Side-chain swaps in a minibinder against an Amphi-Trp domain protein

The surface this binder covers is a largely hydrophobic face formed by two helices and a long strand with an exposed backbone edge. It belongs to an Amphi-Trp domain-containing protein from Hyphomicrobiales. The 90-residue minibinder pairs its third strand with that edge and lays its helix across the face. Nothing here is measured: all structures and effects on binding are computed predictions.

Target sequence: MKSAIQLIREADRGQLLADMEDALQEIVNAMELYGGTGDMTIKLKVKKKGDAYMIGSELKFAVPQPPRIEAMFFFDADEGEFTRRDPRQPQIPSVVTADELNRRRNPTE

Starting binder: GEVERGEREKRVRMNGKPITFIVSMEVVKNSDDDDDSTLTVKWIARVVSEEDVGDDVEDYNKDEVVSIFFSVILSMRALGLEIVFSLLNQ

Co-folded model of the target and the binder:
């Protein structure tokens, strides 16, 4: 089945192979710098038309990205929204006493 | 549908950094306007940094790693296309 190897070499006039190697080099370069995960997807679409074969090709790839700073959000199911404050965190009603209010507002107490 | 699949894995160190290369291949029969005459071969490759790949894994420079991973992808292509030609010639 040497003809199968030849199909990849000749797909898109050899541009597919060149693009695959370039993409892999970009992924490995980025991996060296900051790690992570890179990927590449190659598709060959083979269609038989009578005695001939039509070969389509497609290449996609993703280069690893520098890590982003994590942010924390909570989901308030009652409002259906994300929030920076935990919606289950209790709120202090206005009926607290002065003694209790002083204790709650100074965490070193 | 999926008709056939395969997978290869290669572990290396790149200047001491552990890296795993994973390539999977699928042959997929597309629903198409031309009977059953169209098949797609899809290769999905991933390069993943690891915490450890073992003591017996060889260390390479960046250019060698690119060459090794490229050859792993190429080793998968013949299998997928043999399946496609077999199915298209039935």
């Amino acid at each position: 089945m040497k003809s199968a190897i030849q199909l990849i070499r000749e797909a898109d006039r050899g541009q597919l192979l060149a693009d695959m190697e370039d993409a892999l080099q970009e992924i490995v370069n980025a991996m060296e710098l900051y790690g992570g995960t890179g990927d590449m997807t190659i598709k060959l679409k083979v269609k038989k038309k009578g005695d001939a074969y039509m070969i389509g090709s497609e290449l996609k790839f993703a280069v690893p990205q520098p890590p982003r700073i994590e942010a924390m959000f909570f989901f308030d199911a009652d409002e259906g929204e994300f929030t920076r404050r935990d919606p289950r965190q209790p709120q202090i009603p206005s009926v607290v006493t002065a003694d209790e209010l002083n204790r709650r507002r100074n965490p070193t107490e | 549908g999926e008709v056939e699949r395969g997978e290869r894995e290669k572990r290396v160190r790149m200047n001491g950094k552990p890296i795993t290369f994973i390539v999977s291949m699928e042959v997929v029969k597309n629903s198409d306007d031309d009977d059953d005459s169209t098949l797609t071969v899809k290769w999905i490759a991933r390069v993943v940094s690891e915490e450890d790949v073992g003591d017996d894994v060889e260390d390479y420079n960046k250019d060698e790693v690119v060459s090794i991973f490229f050859s792993v992808i190429l080793s998968m292509r013949a299998l997928g296309l043999e399946i496609v030609f077999s199915l298209l010639n039935q």

Each mutant is built on the baseline, meaning the best design so far. Swaps are always in the binder, and the residues they touch are the target's.

1. Problem: D35->N removes the charge from a loop residue with no lasting target contact. Is it true that this mutant binds more poorly than the starting design? Solution: Yes, predicted binding is far weaker, and the start remains the baseline. N35 gains packing and a backbone hydrogen bond with target K48, but at the strand's other end binder S49 loses its backbone pairing with target G36. Binder M14 and K62 also lose some packing. These distant losses may outweigh the local gain, though they hardly explain so large a drop.

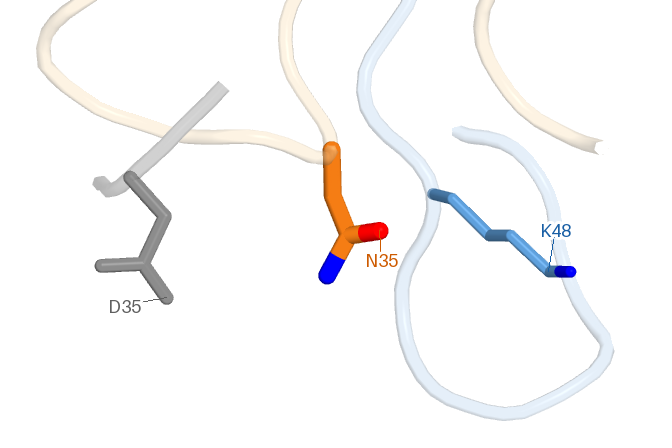
D35->N beside target K48, with the old binder overlaid on the new pose, the old side chain gray, the new one orange and the target blue. Only one of the repeated predictions is pictured each time, with dashes for its possible hydrogen bonds; the description keeps to bonds found in a majority of the models.

2. Problem: R77->L replaces a helix arginine that rests against target I8. Is it worth pursuing for binding? Solution: Yes, it is predicted to bind far better, and it becomes the baseline. L77 keeps target I8 and adds M20. Burying a charge among nonpolar side chains costs it favorable contact with water, so leucine probably suits this patch by filling it without that penalty.

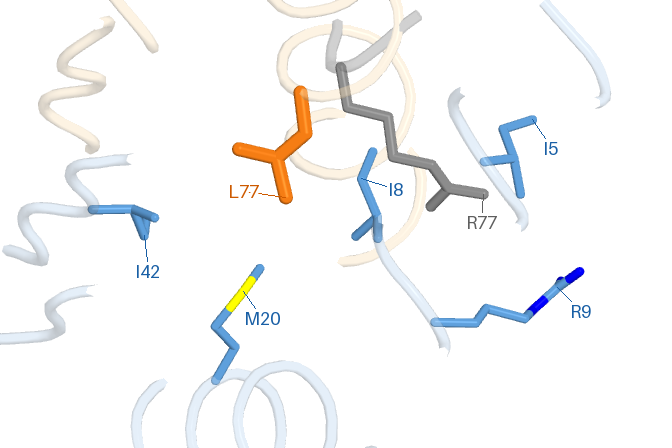
R77->L among target I5, I8, R9, M20 and I42.

3. Problem: In S37->E/A45->F/V47->H/F85->W, the first three original residues pair with the backbone of target K48, M40 and G38. Binder V47 also touches target I27 and M31, while F85 on the helix touches A4, L7 and Y53. Is the mutant a weaker or stronger partner? Solution: Weaker, the prediction says, so it is set aside. The strand pairing, or register, slips by two residues, matching E37 with target V46 and F45 with G38. F45 reaches the target's second helix, but H47 loses steady contact and W85 keeps only Y53. Those losses may be responsible, though no swap is isolated.

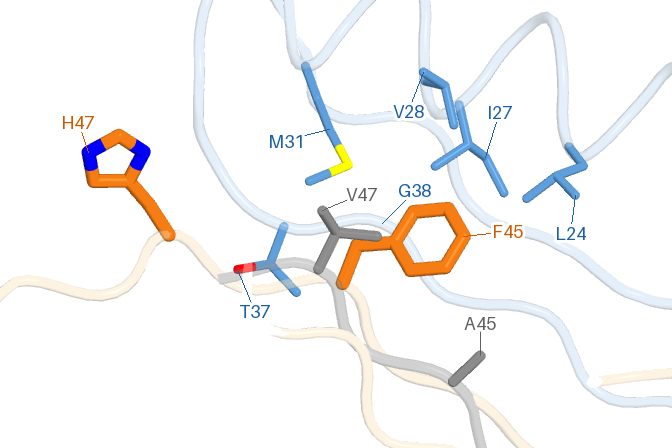
A45->F/V47->H near target L24, I27, V28, M31 and G38, with the old binder overlaid on the new pose.

4. Problem: W43->F shrinks a strand residue that pairs with target I42 and lies against I42 and L44. Would a colleague be justified in expecting poorer binding? Solution: No, computed binding is comparable, and the baseline stays. F43 makes the same contacts, suggesting that tryptophan's larger ring system is dispensable here.

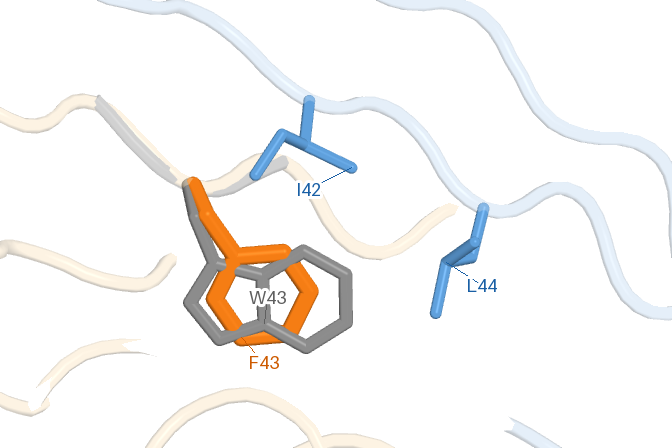
W43->F against target I42 and L44.

5. Problem: I44->V trims a strand residue that only grazes target M40 and T41. Is this mutant worth pursuing? Solution: Not for binding, which is predicted to be about unchanged, so I44 stays. Valine grazes the same pair, and the missing carbon probably contributes little to the interface.

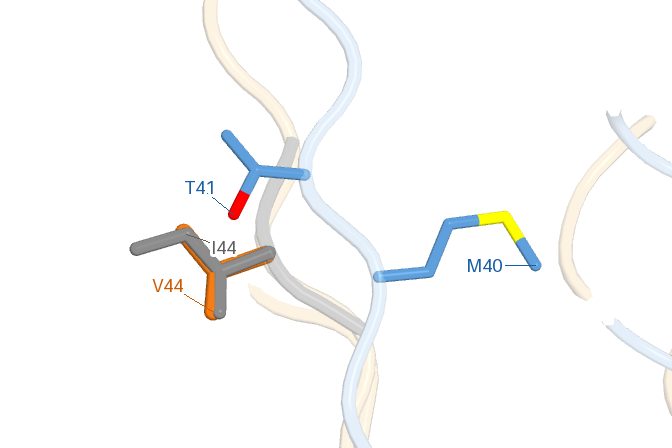
I44->V near target M40 and T41.

6. Problem: Consider K17->L/D35->N/S37->V/W43->F. In the baseline, K17 on the second strand hydrogen-bonds to the backbone of target E32, D35 has no steady partner, S37 pairs with K48, and W43 contacts I42 and L44. Does the combination make a weaker or stronger partner? Solution: Stronger, as modelled, and all four swaps enter the baseline. The register moves by two residues: binder N35 pairs with target K48, V37 with V46, L39 with L44, and F43 with M40. The F43 ring now meets target L24 and M40, while L17 only brushes M31 and E32. Alone, D35->N is very harmful and W43->F neutral, so the gain appears to depend on context. Valine's preference for strands may help settle the new pairing, but its share is not isolated.

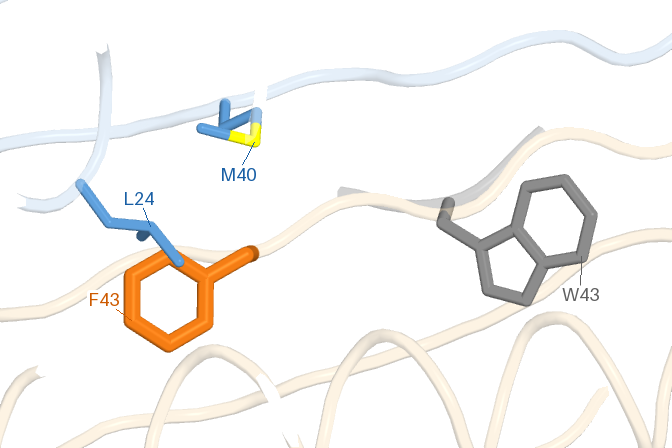
W43->F with target L24 and M40, the old binder overlaid on the new pose.

7. Problem: D36->Y/L39->W/R46->I/V66->F alters strand residues touching target K47, L44 and T37, respectively, and a helix valine touching Q25 and V28. Does it merit pursuit for binding? Solution: No, it is predicted to bind worse and is dropped. Y36 spreads over target K45 to K47, W39 adds V46, I46 keeps T37, and F66 meets E21, L24 and Q25. Meanwhile binder V47 loses target M31, and binder I73 loses M20. The larger rings may win their contacts at the expense of the existing fit.

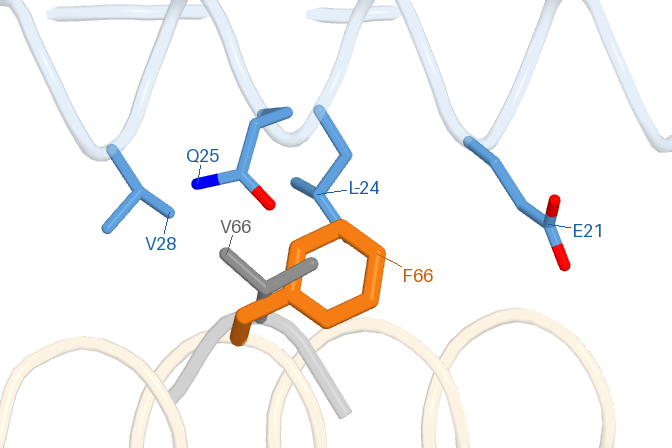
V66->F among target E21, L24, Q25 and V28.

8. Problem: I73->V shortens a helix residue lying on target M20 and L24. Is the mutant a weaker or stronger partner? Solution: Neither, by prediction, and I73 remains. V73 keeps target M20 and exchanges L24 for M40, plausibly an even trade of hydrophobic contacts.

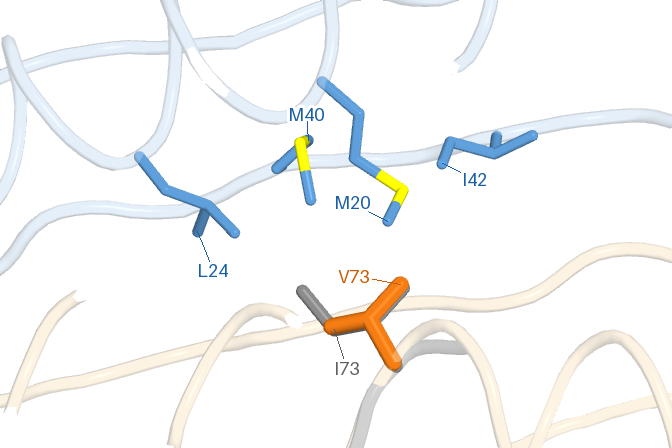
I73->V among target M20, L24, M40 and I42.

9. Problem: I44->T puts a hydroxyl at a strand position that now skims target T37, G38 and D39. Is it worth taking further? Solution: Not for predicted binding, which stays level, so the baseline holds. T44 skims the same residues. Together with the valine result, this suggests that the target is indifferent among these branched, strand-friendly side chains.

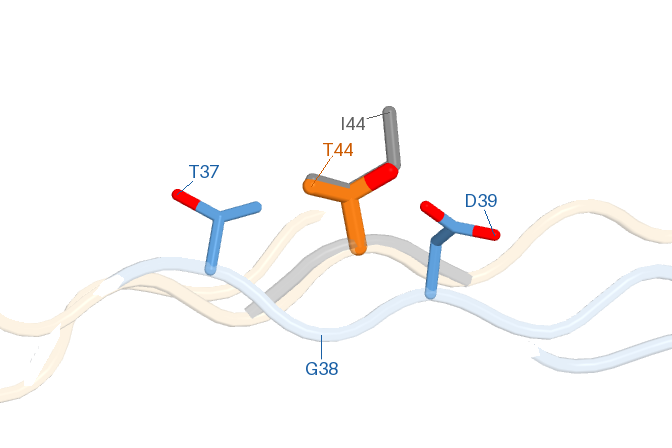
I44->T near target T37, G38 and D39.

10. Problem: F69->Y adds a hydroxyl to a ring on the helix that contacts target L24 and V28. Is it true that binding suffers? Solution: No, modelled binding is comparable, and F69 stays. Y69 makes only faint contact with target L24, but binder N15 gains a hydrogen bond to E32 and binder F43 reaches I27, which may compensate.

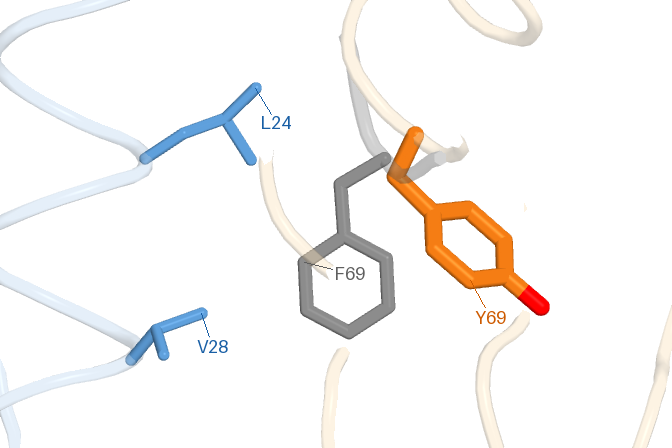
F69->Y beside target L24 and V28.

11. Problem: V47->I enlarges a strand residue that touches target M31 and G35 and pairs with G36. Is this worth pursuing for binding? Solution: No gain or loss is predicted, and the baseline keeps valine. I47 preserves all those contacts, so the site seems to accept an extra carbon without rewarding it.

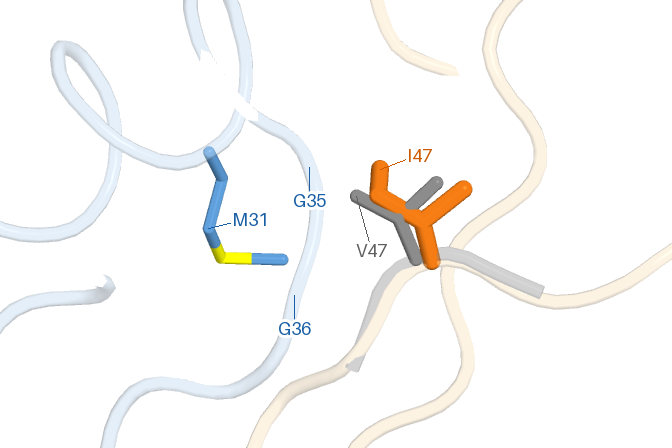
V47->I with target M31, G35 and G36.

12. Problem: V37->S/K42->R/F43->W/F69->L includes two returns to starting residues. On the strand, V37 pairs with target V46, K42 touches T41, and F43 touches L24 and M40; on the helix, F69 covers L24 and V28. Is the result a weaker or stronger partner? Solution: Weaker, by computation, and it is not kept. The register holds and W43 adds target I27, but R42 only grazes M40 and T41, and L69 loses V28. Thinner packing at these sites and serine's weaker strand preference could both contribute.

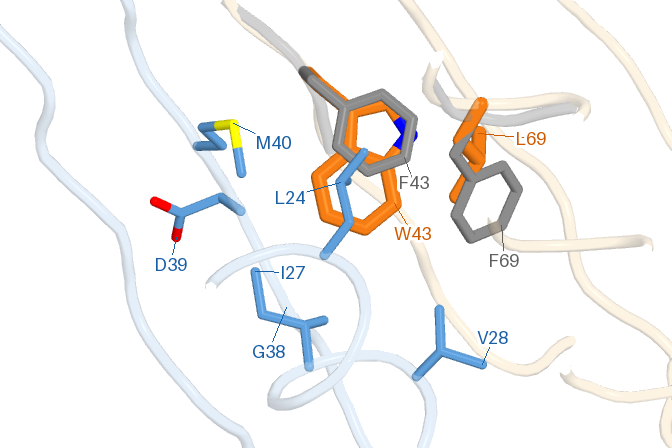
F43->W/F69->L near target L24, I27, V28 and M40.

13. Problem: In L17->V/A45->M/L77->Y/V84->I, strand residue L17 brushes target M31 and E32, and A45 touches M31. On the helix, L77 meets target I8, I42 and L44, and V84 meets V46. A colleague expects poorer binding; do you agree? Solution: The prediction sides with the colleague, and the baseline stands. V17 has no lasting contact, M45 adds target I27 and V28, and I84 keeps V46. Y77 gains target L16 and M20 but loses I42. Binder L39, F69 and I73 each lose packing, so added bulk may disturb the fit, and the tyrosine hydroxyl may be costly to bury.

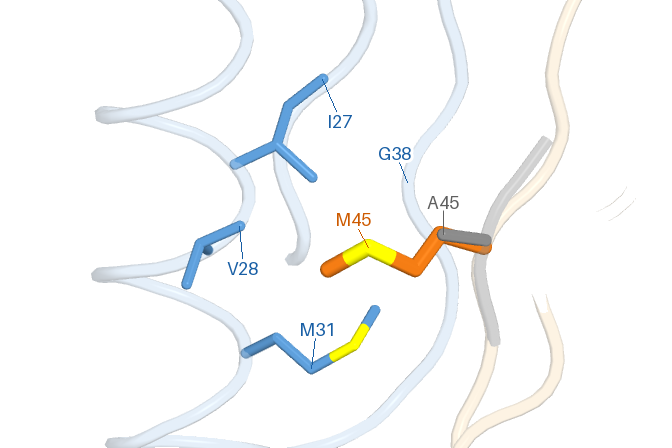
A45->M among target I27, V28, M31 and G38.

14. Problem: T40->S removes a methyl group from a strand residue resting on target K43. Is the mutant worth pursuing? Solution: Not for binding, where the computed result is about the same, so T40 stays. S40 has only glancing contact with target I42 and K43, which suggests that the methyl's packing matters little.

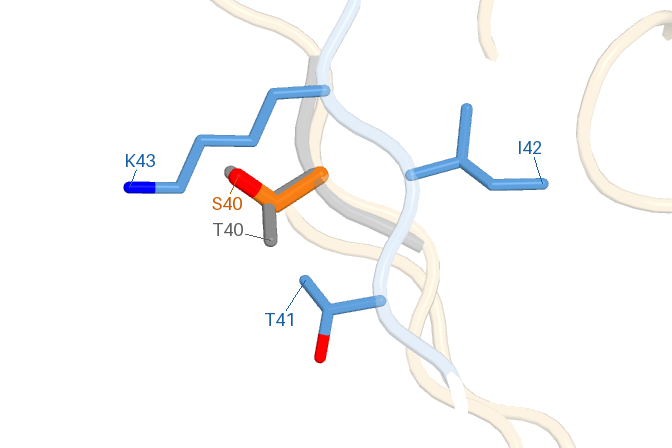
T40->S near target T41, I42 and K43.

15. Problem: Take V47->Y/F69->L/I73->T/L74->Y. Strand residue V47 pairs with target G36 and touches M31 and G35. Along the helix, F69 covers target L24 and V28, I73 covers M20 and L24, and L74 touches I8. Is this a weaker or stronger partner? Solution: It is predicted to be weaker and is discarded. Y47 hydrogen-bonds to the backbone of target M31, and Y74 to R9 and the backbone of I5. However, the pairing with target G36 disappears, L69 loses V28, and T73 loses L24. New hydrogen bonds must compete with water and probably fail to repay these losses.

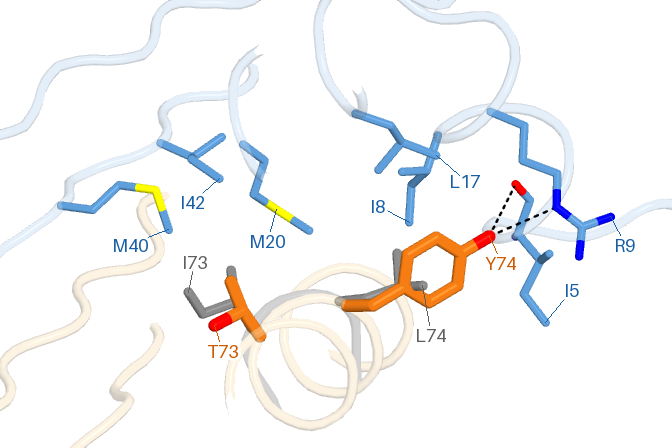
L74->Y/I73->T among target I5, I8, R9, L17 and M20.

16. Problem: L17->I moves the branch point of a second-strand side chain that brushes target M31 and E32. Does it bind more poorly than the baseline? Solution: No, predicted binding is similar, and L17 stays. I17 settles against target E32, a contact probably too peripheral to matter.

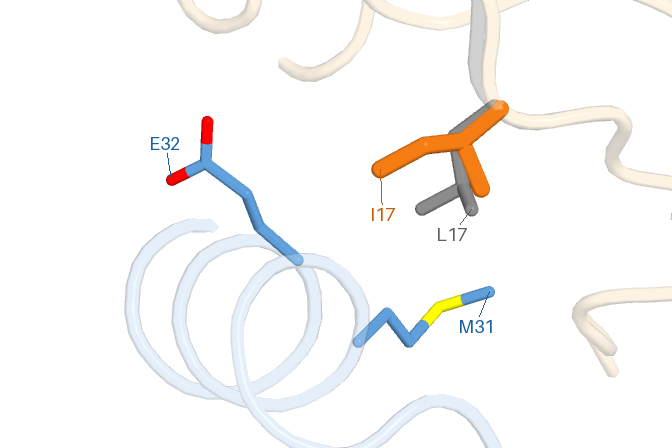
L17->I beside target M31 and E32.

17. Problem: N35->K/T38->D/L77->F/L88->D spans loop, strand and helix. N35 pairs with and rests on target K48, T38 grazes L44 and K45, L77 meets I8, I42 and L44, and L88 covers V46, K48 and Y53. Is it worth pursuing for binding? Solution: No, modelled binding is worse, and the baseline is retained. K35 keeps only the backbone pairing, F77 adds target M20, and D38 and D88 form salt bridges with K43 and K48, respectively. D88 also hydrogen-bonds to target Y53 but gives up V46. Placing a charge at this partly nonpolar site may cost more than the salt bridges return, though the swaps cannot be separated.

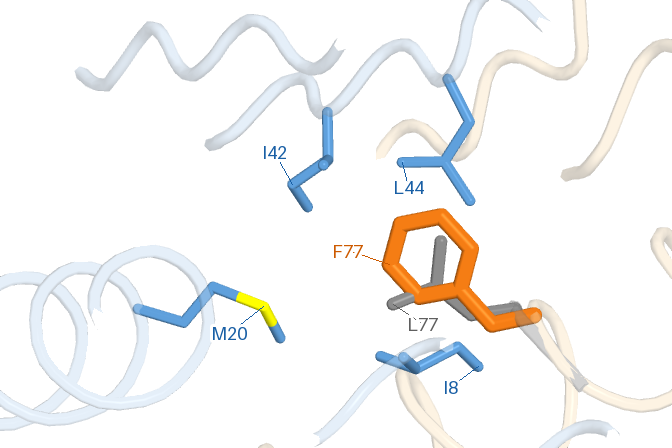
L77->F among target I8, M20, I42 and L44.

18. Problem: K62->A/F70->I/L81->K/F85->V lies wholly in the helix. K62 touches target V28, hydrogen-bonds to N29 and forms a salt bridge with E32. F70 covers target L17, M20, E21 and L24, L81 covers A4, L7 and I8, and F85 covers L7 and Y53. Is the mutant a weaker or stronger partner? Solution: Weaker, according to the prediction, so it is left behind. The binder shifts on the target, bringing A62 to E21 and I70 to I8, R9 and L17, while K81 and V85 have no steady partners. Shrinking three side chains and charging a hydrophobic position probably unseats the helix.

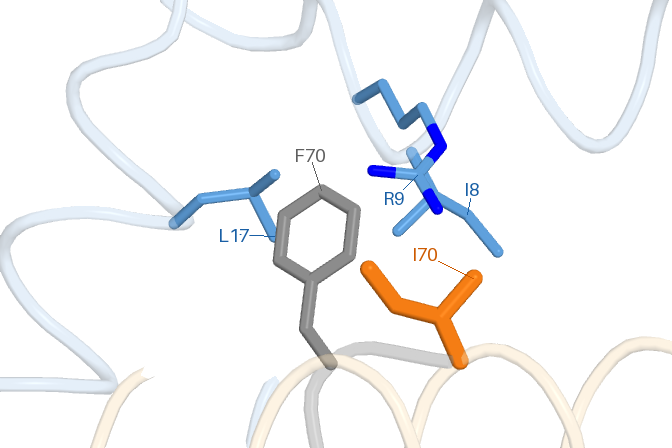
F70->I near target I8, R9 and L17, with the old binder overlaid on the new pose.

19. Problem: In R11->K/K42->T/F43->L/I73->V, first-strand R11 has no steady target contact. K42 touches target T41, F43 touches L24 and M40, and helix residue I73 touches M20 and L24. Is it true that this mutant binds more poorly? Solution: No, computed binding is comparable, and the baseline is unchanged. K11 remains without a partner, T42 hydrogen-bonds to target T41, L43 keeps only its backbone pairing with M40, and V73 meets M20 and M40. Either the ring at binder position 43 is dispensable or the other swaps offset its loss.

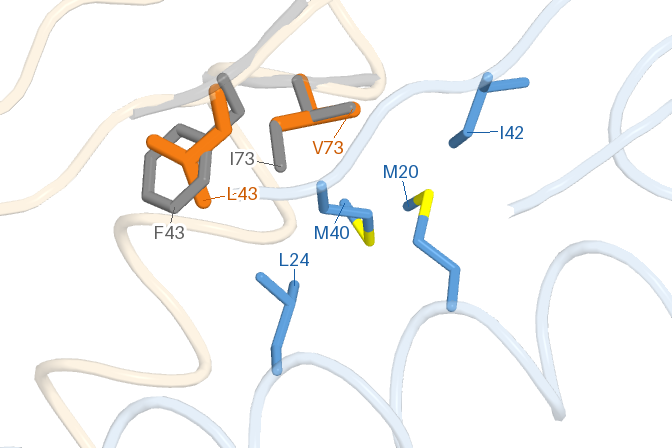
F43->L/I73->V among target M20, L24, M40 and I42.

The best design overall is mutant 6, which carries K17->L/D35->N/S37->V/W43->F/R77->L relative to the start. It is predicted to bind far better than the starting binder, and its interface is modelled with confidence.

Final binder: GEVERGEREKRVRMNGLPITFIVSMEVVKNSDDDNDVTLTVKFIARVVSEEDVGDDVEDYNKDEVVSIFFSVILSMLALGLEIVFSLLNQ

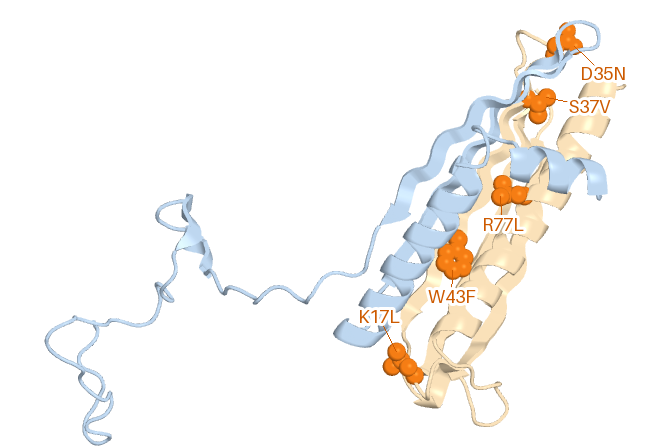
The final complex, with the target pale blue, the binder pale orange and the side chains that differ from the start shown as orange spheres.

The predictions favor a binder whose strand pairs with the target's edge from K48 to G36, through binder positions 35, 37, 39, 41, 43, 45 and 47. That register accompanies N35, V37 and F43 in the best design, but a similar slip also appears in a poorer mutant, so it is not sufficient by itself. Binder position 47 suits valine or isoleucine against target M31, while positions 17, 40, 44 and 73 tolerate conservative swaps.

On the binder's helix, the clearest predicted preference is for leucine over arginine at position 77, facing target I8, I42 and L44. Around it, binder V66, F69, F70 and I73 cover the target's second helix, and binder L81, F85 and L88 extend the nonpolar surface across the target's first helix, V46 and Y53. Binder K62 supplies a positive charge for target E32. The predictions argue against putting charges in the hydrophobic face, adding several bulky side chains at once, or trading nonpolar packing for polar bonds, although these cautions rest mostly on combined swaps.